Side-chain replacements in a minibinder against endoribonuclease YbeY

The target was endoribonuclease YbeY: MPLAVRNLQRRIRLSTPRVGRTVGRALQFLGRADREVHVSLVGDAAVRRLNARYRGSSSRTDVLAFNLEGPGASALLGEVVISAATAARQAARLRVPVALEVDLLAVHGLLHLVGYDDAEPVEARLMHERAREILSRCAARRVPARLWSGLLGA

The starting minibinder was: MKKYKVNVLAFPADDDDDGYVVTIVIFGKDGKEKPRFRFDGKPRKISDPDPLFIPAEVNPDDLSVEKDGDKATVKLKADGKDYVFELDDPEID

Backbone model:
């Protein structure tokens, strides 16, 4: 099942194969191993411009998810767009590796593509608990507890 | 109705770069993805330079796909607007 992760910004060093493995495992965990997700690592302005024009995405401005499904047995779920610079700032505040913050944002975007929503508090908590479960299972390294405090305060 | 489902996501890659990310997925009448274009780089032409997310159902006359070697041109009419993507060496599935 093809997974495409593209690093389209040059300010933050990130491993696209690592993100891809985490997202691929997350898809498998969610029972969607036959589906495909694209992830694009971009600058802050790209995310801001997309968010400004296509208001109604999640309450977060560091990651956006765009559903690209078609009718029938569509392979592609969609594309997750992540601001690498915003991820780096949040990782620094939480004293966690930037790679894990990017993994978390990718899982967050994936959860939107499969139907989770964080607009209301109850739904947001369910989504956060699911993201924590997935990342604990699927990340390539041990996840420090400090990462989870970012879900509450973004 | 005998329309195609087309999804377009196109946006500039970074503040300091004229590069674009373009994803265009066209679904046939059976719902299978045919064709799919994925591109990052400098497009030869994009008719709307602003970021685009277009989920559309379009008549066959409102969609054209041309391939000439490593060049692809996708033209799409959606919501009364014409969109053109001229891409060099896109990934095509």
């Amino acid at each position: 099942m093809p997974l495409a992760v593209r690093n389209l910004q040059r300010r933050i060093r990130l491993s696209t194969p690592r993100v891809g493995r985490t997202v691929g495992r997350a898809l498998q965990f969610l029972g969607r191993a036959d589906r495909e997700v694209h992830v694009s690592l971009v600058g802050d302005a790209a995310v801001r411009r997309l968010n400004a024009r296509y208001r109604g995405s999640s309450s977060r401005t560091d990651v956006l998810a765009f559903n690209l499904e078609g009718p029938g047995a569509s392979a592609l779920l969609g594309e997750v767009v992540i601001s690498a610079a915003t991820a780096a700032r949040q990782a620094a505040r939480l004293r966690v590796p930037v790679a894990l913050e990017v993994d978390l944002l990718a899982v967050h975007g994936l959860l939107h593509l499969v139907g989770y929503d964080d607009a209301e508090p109850v739904e947001a908590r369910l989504m956060h608990e699911r993201a924590r479960e997935i990342l604990s299972r699927c990340a390539a390294r041990r996840v420090p507890a400090r990462l989870w405090s970012g879900l509450l305060g973004a | 109705m005998k329309k195609y489902k087309v999804n377009v996501l196109a946006f500039p890659a970074d503040d300091d770069d004229d590069g674009y990310v373009v994803t265009i997925v066209i679904f046939g009448k059976d719902g299978k993805e045919k064709p799919r274009f994925r591109f990052d780089g400098k497009p030869r032409k994009i008719s709307d330079p602003d970021p685009l997310f277009i989920p559309a159902e379009v008549n066959p006359d409102d969609l054209s796909v041309e391939k000439d070697g490593d060049k692809a041109t996708v033209k799409l009419k959606a919501d009364g607007k014409d969109y053109v993507f001229e891409l060099d060496d896109p990934e095509i599935d």

None of these binders was made or assayed, so every structure and binding effect is a prediction.

1. In this binder, p.Leu9Ile, p.Gly31Ala and p.Phe53His greatly reduced predicted binding. Leu9, in the binder's first strand, had rested against target Phe66 and Glu79; isoleucine kept Phe66 but traded Glu79 for Leu68. His53 retained phenylalanine's contacts with target Tyr54 and Phe66, and Ala31 made no lasting contact. Altered branching at position 9, or a more polar ring at 53, may have suited this largely hydrophobic patch poorly.

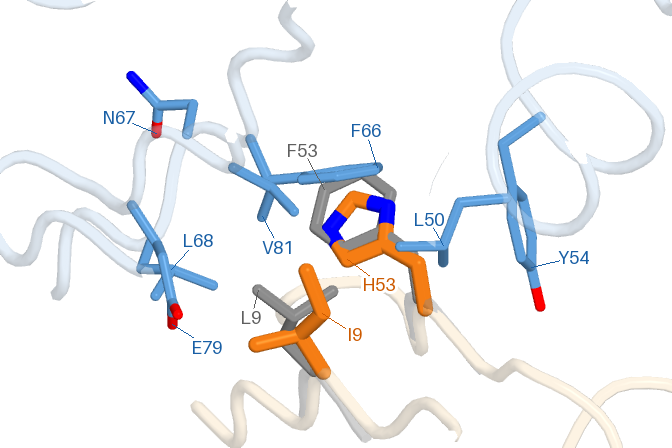
Replacements p.Phe53His and p.Leu9Ile near target Tyr54, Phe66 and Glu79, with old side chains gray, new ones orange and target residues blue. In every panel, a dashed line is a polar contact in that particular model; the text follows the consensus of the predictions, so the two can differ.

2. Consider p.Val21Asn, p.Arg38Ala and p.Phe53Pro. Relative to the working design, still the starting sequence, predicted affinity fell sharply. Ala38 gave up arginine's salt bridge to target Glu79 and hydrogen bond to His38, while Pro53 lost hold of target Tyr54 and Phe66. Asn21 set a polar amide against target Leu8. The binder also shifted on the target, and no single cause could be isolated.

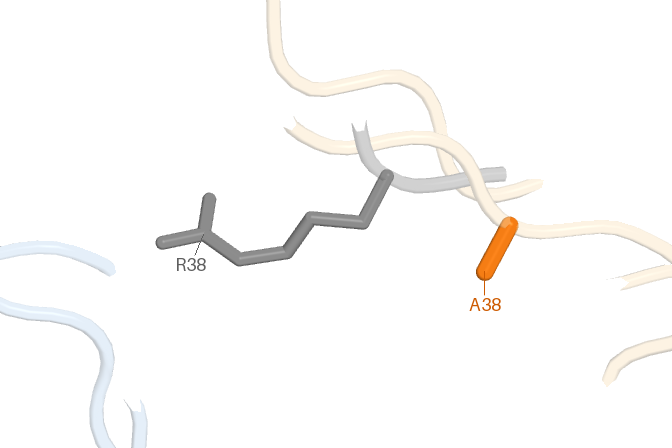
Replacement p.Arg38Ala, with the old binder superimposed on the new pose.

3. According to the prediction, p.Pro12Asn, p.Asp40Thr and p.Asp50Glu made the binder better at holding the target. In the third strand, Thr40 exchanged aspartate's salt bridge with target Arg6 for a hydrogen bond and stayed against Leu8, which its methyl group may have suited. Loop residue Glu50 lost the salt bridge to target Arg49, and Asn12 remained peripheral. All three were carried forward in the new working design.

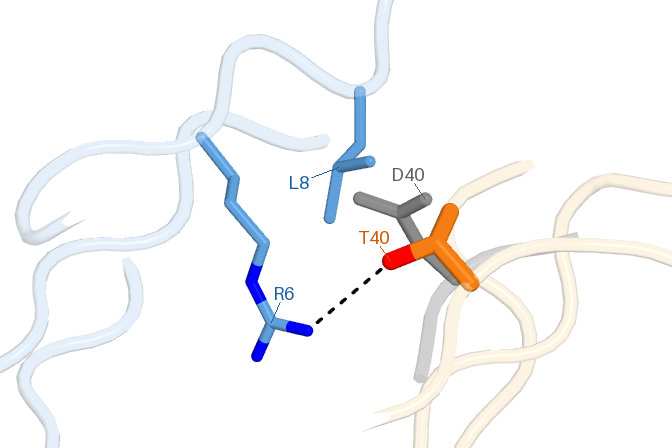
Replacement p.Asp40Thr beside target Arg6 and Leu8.

4. In this binder, p.Leu9Ile, p.Arg38Asp and p.Phe53Arg reduced modelled binding. Ile9 again traded target Glu79 for Leu68, and the short Asp38 only grazed target His38. Arg53 kept the old contacts and added a hydrogen bond to the backbone of target Asn67, apparently too little compensation. Binder Thr23 also lost its hydrogen bond to target Glu79.

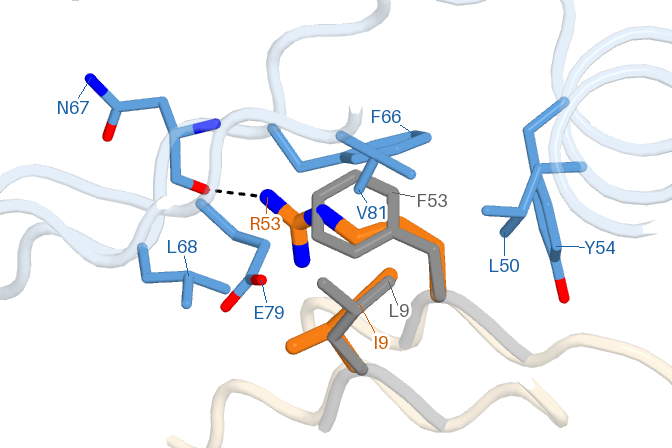
Replacements p.Phe53Arg and p.Leu9Ile near target Tyr54, Phe66, Asn67 and Leu68.

5. Consider p.Leu9Lys, p.Asn12Gly and p.Leu52Phe. Predicted affinity dropped far below that of the working design, and the mutant could not be placed reliably on the target. There were thus no new contacts to interpret. Binder positions 12 and 52 had been marginal, so a charge in place of the leucine against target Phe66 was one plausible cause; glycine may also have loosened the first strand.

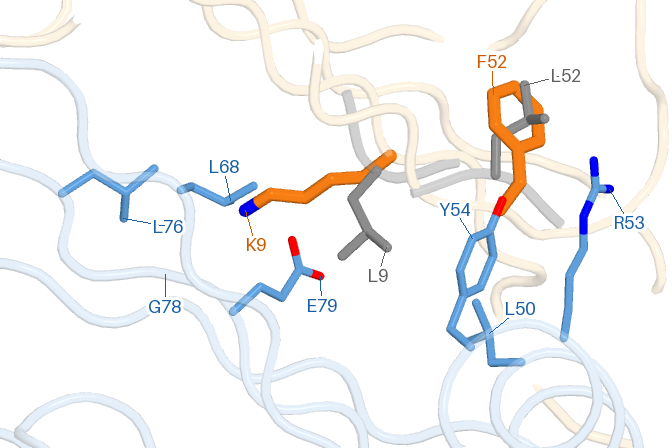
Replacements p.Leu9Lys and p.Leu52Phe, superimposed on the earlier pose, near target Arg53, Tyr54 and Glu79.

6. According to the prediction, p.Val21Met, p.Val25Gly and p.Gly31Leu weakened the binder's hold. Met21 lay against target Leu8 as valine had, Gly25 lost a light touch on target Leu68 and Leu76, and Leu31 found no stable partner. Glycine favors strands much less than valine does and may have unsettled the second strand, where binder Phe27 lost contact with target Glu69.

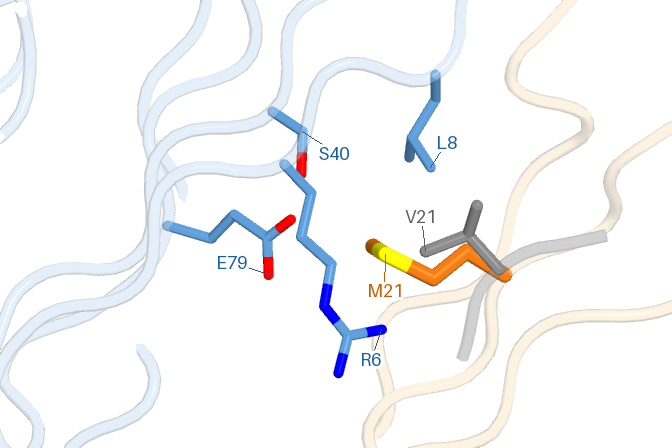
Replacement p.Val21Met near target Arg6 and Leu8.

7. In this binder, p.Asn7Asp, p.Asp14Tyr and p.Glu50Met greatly reduced computed binding. Asn7 had hydrogen-bonded to the backbone of target Leu68 and Glu69; aspartate lost those bonds, probably because a carboxylate has no hydrogen to donate. Tyr14 gained packing against target Leu8 and Arg10 without rescuing the mutant, and Met50 stayed at the fringe.

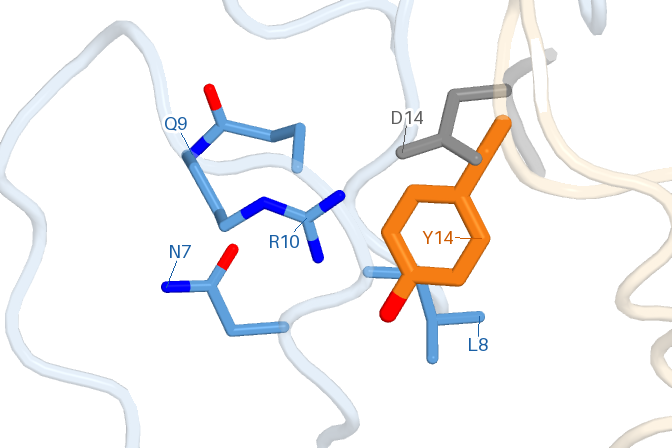
Replacement p.Asp14Tyr near target Leu8, Gln9 and Arg10.

8. Consider p.Ala13Leu, p.Thr40Tyr and p.Pro51Met. Relative to the working design, expected affinity was lowered. Loop residue Pro51 had nestled against target Arg49 and Leu50, with backbone hydrogen bonds to Arg53 and Tyr54; methionine merely brushed Arg53. Tyr40 lost the hydrogen bond to target Arg6, and Leu13 exchanged target Val42 and Gly43 for Arg49. Compact side chains may have fitted these sites better.

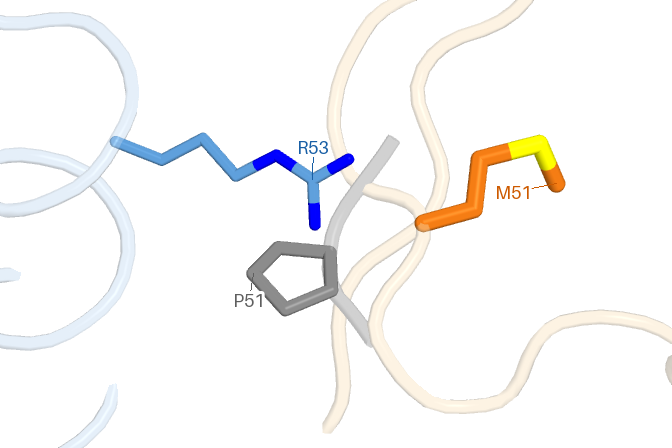
Replacement p.Pro51Met near target Arg53, with the old binder superimposed on the new pose.

9. According to the prediction, p.Val21Asn, p.Pro51Lys and p.Phe53Ala made the binder worse at holding the target. Lys51 and Ala53 kept only glancing contact with the target helix bearing Arg53 and Tyr54, and the binder moved, although Asn21 still met target Leu8. Lost ring packing, or a positive charge near the helix's arginines, could have been responsible.

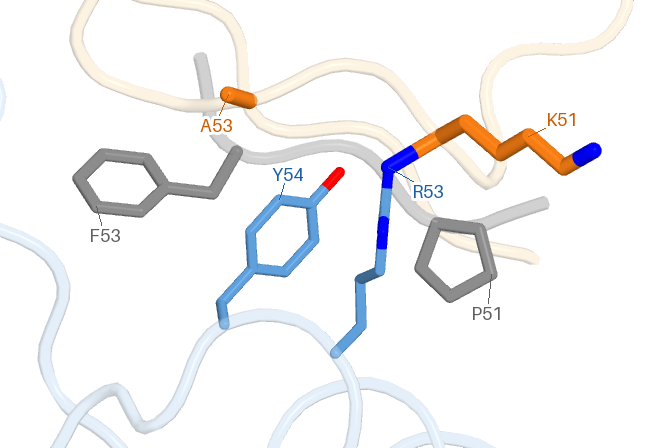
Replacements p.Pro51Lys and p.Phe53Ala near target Arg53 and Tyr54, with the old binder superimposed on the new pose.

10. In this binder, p.Asn7Asp, p.Phe27His and p.Arg38Ser reduced predicted binding. Asp7 again forfeited asparagine's hydrogen bonds to the target backbone. His27 still covered target Glu69, Gly70 and Pro71 and bonded to the Leu68 backbone, but lost Ser74. Ser38 withdrew from target Arg6 and scarcely reached His38. The new bond apparently did not offset these losses.

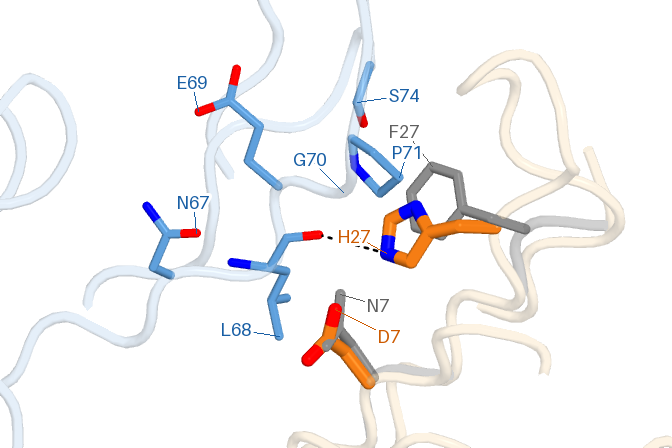
Replacements p.Phe27His and p.Asn7Asp along target Leu68 to Pro71.

11. Consider p.Leu9Tyr, p.Asp14Asn and p.Lys81Gln. Modelled affinity was far lower than in the working design. Tyr9 left target Phe66 for Leu68, while binder Asn7 and Thr23 lost hydrogen bonds to target Glu69 and Glu79, respectively, suggesting that the bulky ring disturbed its neighbors. Asn14 stayed marginal, and Gln81 removed a positive charge near target Arg53 without saving the mutant.

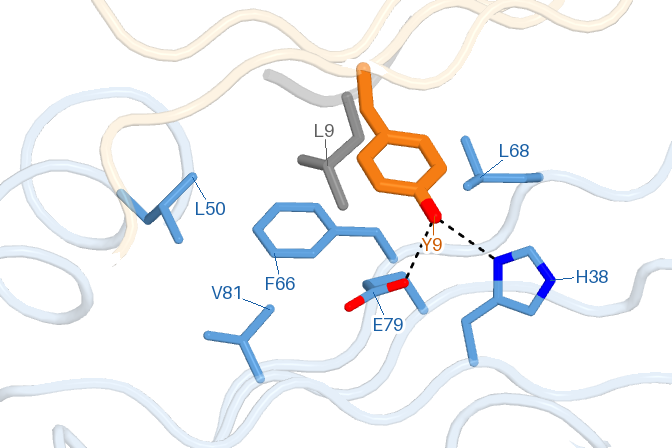
Replacement p.Leu9Tyr among target Phe66, Leu68 and Glu79.

12. According to the prediction, p.Phe27Ile, p.Arg38Ser and p.Glu91Ile loosened the binder's hold. Phe27 had spanned target Glu69, Gly70, Pro71 and Ser74, whereas isoleucine met only Gly70, suggesting that a flat ring covered this loop better. Ser38 hardly reached target Arg6 and His38, and binder position 91 had no lasting contact before or after.

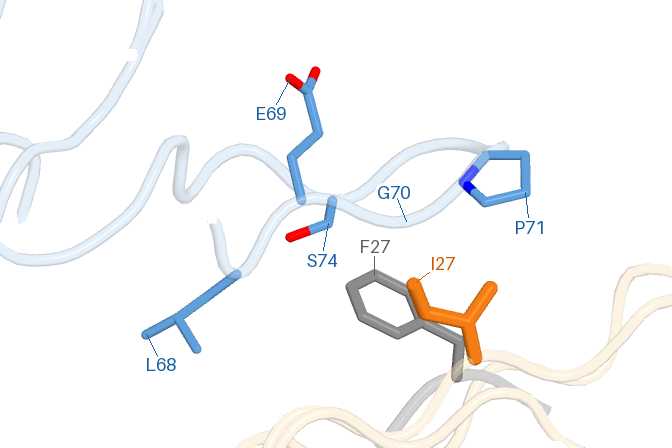
Replacement p.Phe27Ile near target Glu69, Gly70, Pro71 and Ser74.

13. In this binder, p.Asn12Pro, p.Glu33Ile and p.Arg38Ser reduced computed binding. Ile33 could not keep glutamate's hydrogen bond to the backbone of target Ala75, and Ser38 let go of target Arg6 and His38. Pro12 remained peripheral but may have constrained its neighbor Ala13, which lost packing with target Val42 and a backbone hydrogen bond to Gly43.

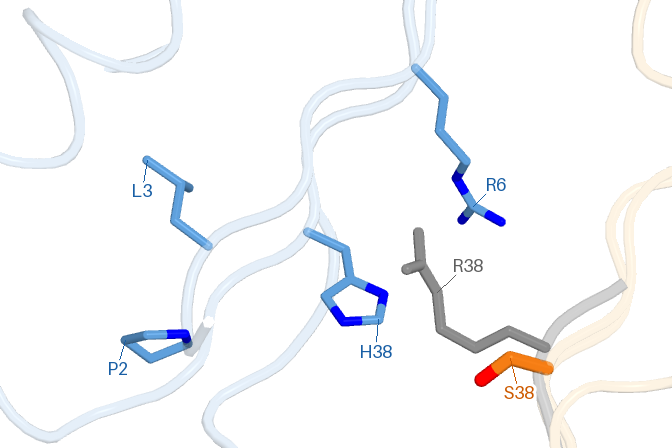
Replacement p.Arg38Ser near target Arg6 and His38.

14. Consider p.Lys5His, p.Leu9Met and p.Phe27Tyr. Relative to the working design, predicted affinity was greatly lowered. Met9 reached target Leu50 and Leu68 but left Glu79, as did binder Thr23. Tyr27 lost target Glu69, while His5 gained a hydrogen bond to that residue's backbone. This mixture of gains and losses did not explain so large a drop.

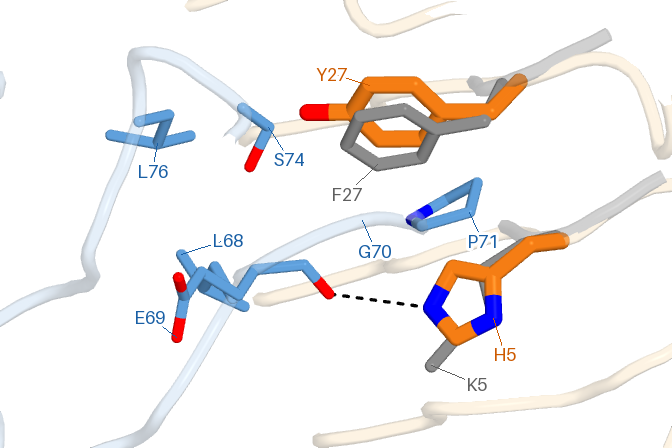
Replacements p.Phe27Tyr and p.Lys5His near target Glu69, Gly70 and Pro71.

15. According to the prediction, p.Asp16Glu, p.Gly19Ile and p.Asp93Ser made the binder better at holding the target. Glu16 lost a salt bridge to target Arg10, Ile19 only skimmed target Leu8, and Ser93 had no steady partner, so the direct contacts offered little explanation. Isoleucine may have stiffened the second strand; elsewhere, binder Thr23 and Phe53 gained packing with target Leu68, though contacts with target Val42 and Gly43 disappeared. This mutant became the working design.

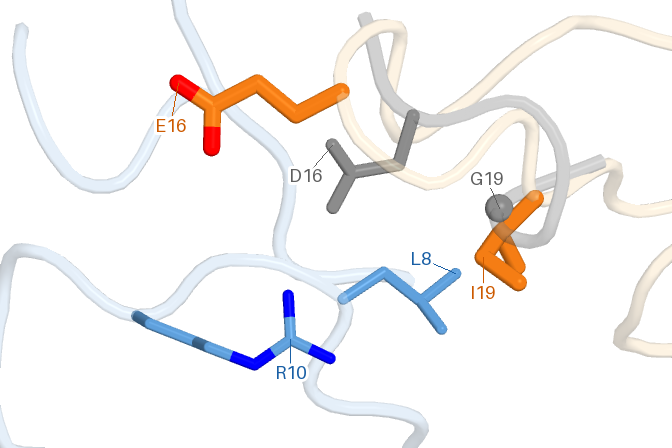
Replacements p.Asp16Glu and p.Gly19Ile near target Leu8 and Arg10.

16. In this binder, p.Asn12Pro, p.Ile19Lys and p.Arg38Ser reduced expected binding. Pro12 and Lys19 touched the target as lightly as their predecessors, and Ser38 traded packing with target His38 for a hydrogen bond to Arg6. The cost may have been indirect, since binder Thr23 lost target Leu68 and Glu79, and binder Asp15 lost its salt bridge to target Arg49.

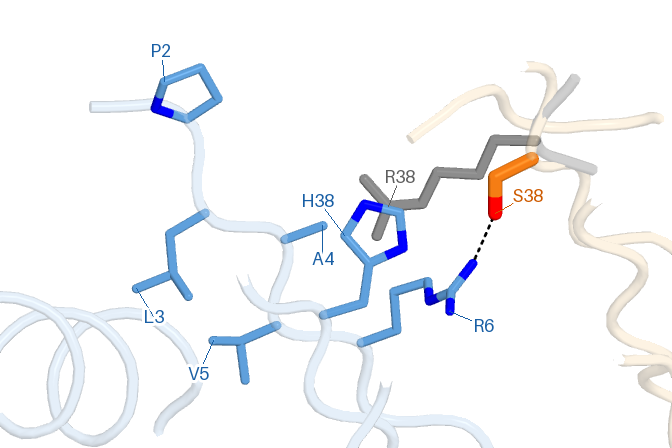
Replacement p.Arg38Ser beside target Pro2 to Arg6 and His38.

17. Consider p.Arg38Ser, p.Thr40Asn and p.Phe53Pro. Predicted affinity stayed about the same, and the working design was retained. Ser38 only grazed the target, Asn40 leaned on target Arg6 without threonine's hydrogen bond, and Pro53 lost target Tyr54, Phe66 and Leu68. Binder Pro51 also lost much of its grip. New contacts from binder Leu9, Asn12 and Asp48 to target Tyr54, Arg49 and Arg53, respectively, may have compensated.

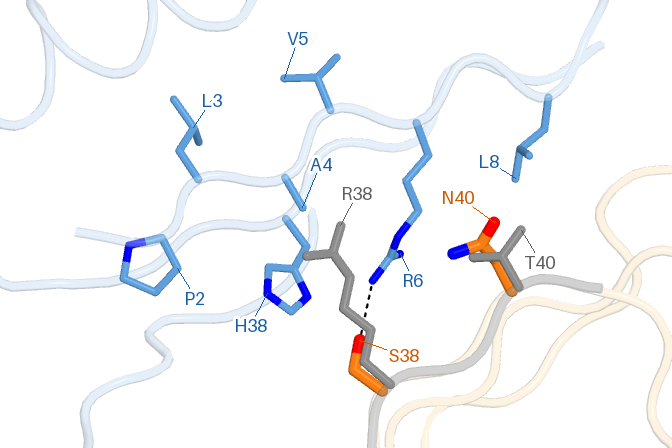
Replacements p.Arg38Ser and p.Thr40Asn near target Arg6, Leu8 and His38.

18. According to the prediction, p.Thr23Leu, p.Arg38Ser and p.Ser93Arg left the binder's hold roughly unchanged. Leu23 touched target Leu68 and Glu79 without threonine's hydrogen bond, while Arg93 formed a salt bridge with target Glu36. Ser38 gave up packing with target His38 but removed a positive charge near Arg6. These effects may have cancelled, and none of the replacements was kept.

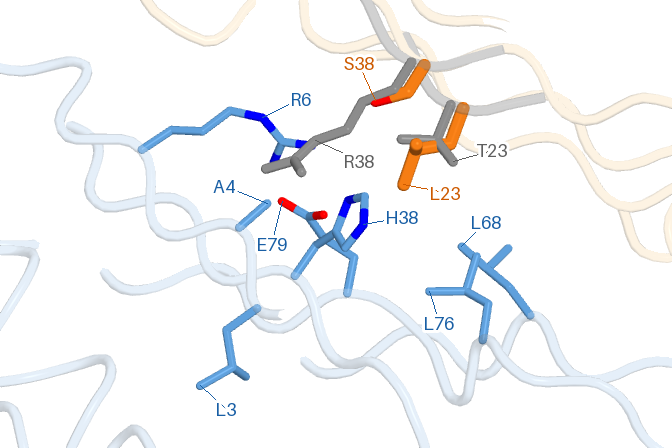
Replacements p.Thr23Leu and p.Arg38Ser near target Arg6, His38, Leu68 and Glu79.

The best design overall was mutant 15, predicted to bind better than the start, with a confidently modelled interface. It carried p.Pro12Asn, p.Asp16Glu, p.Gly19Ile, p.Asp40Thr, p.Asp50Glu and p.Asp93Ser.

Its sequence was: MKKYKVNVLAFNADDEDDIYVVTIVIFGKDGKEKPRFRFTGKPRKISDPEPLFIPAEVNPDDLSVEKDGDKATVKLKADGKDYVFELDDPEIS

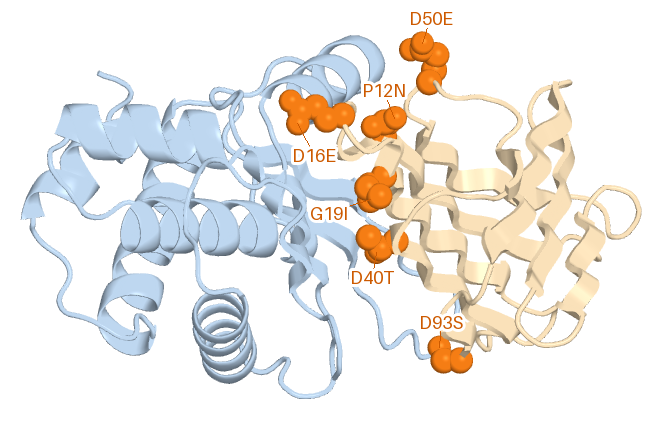
The final complex, with the target pale blue, the binder pale orange and side chains that differ from the start as orange spheres.

Because replacements always came in groups, each position's preference remained an inference. The predictions favored leucine at binder position 9, against target Phe66 and Glu79; every mutant with isoleucine, lysine, tyrosine or methionine there fared worse. Along the target loop from Leu68 to Pro71, they favored a hydrogen-donating amide at binder position 7 and a plain phenyl ring at 27. Binder Phe11, never replaced, supplied hydrophobic contact with target Leu50 and Val81.

The favored design also set the rings of Pro51 and Phe53 against the target helix, the hydroxyls of Thr23 and Thr40 toward target Glu79 and Arg6, and acidic residues 14, 15 and 17 toward target Arg10 and Arg49. Binder Thr23, Arg38, Thr40 and Phe53 could each be replaced without net cost in some combinations. Overall, the predictions favored strand-forming residues over glycine at binder positions 19 and 25, and disfavored aspartate at 7, long side chains at 51 and any tested departure from Leu9 or Phe27.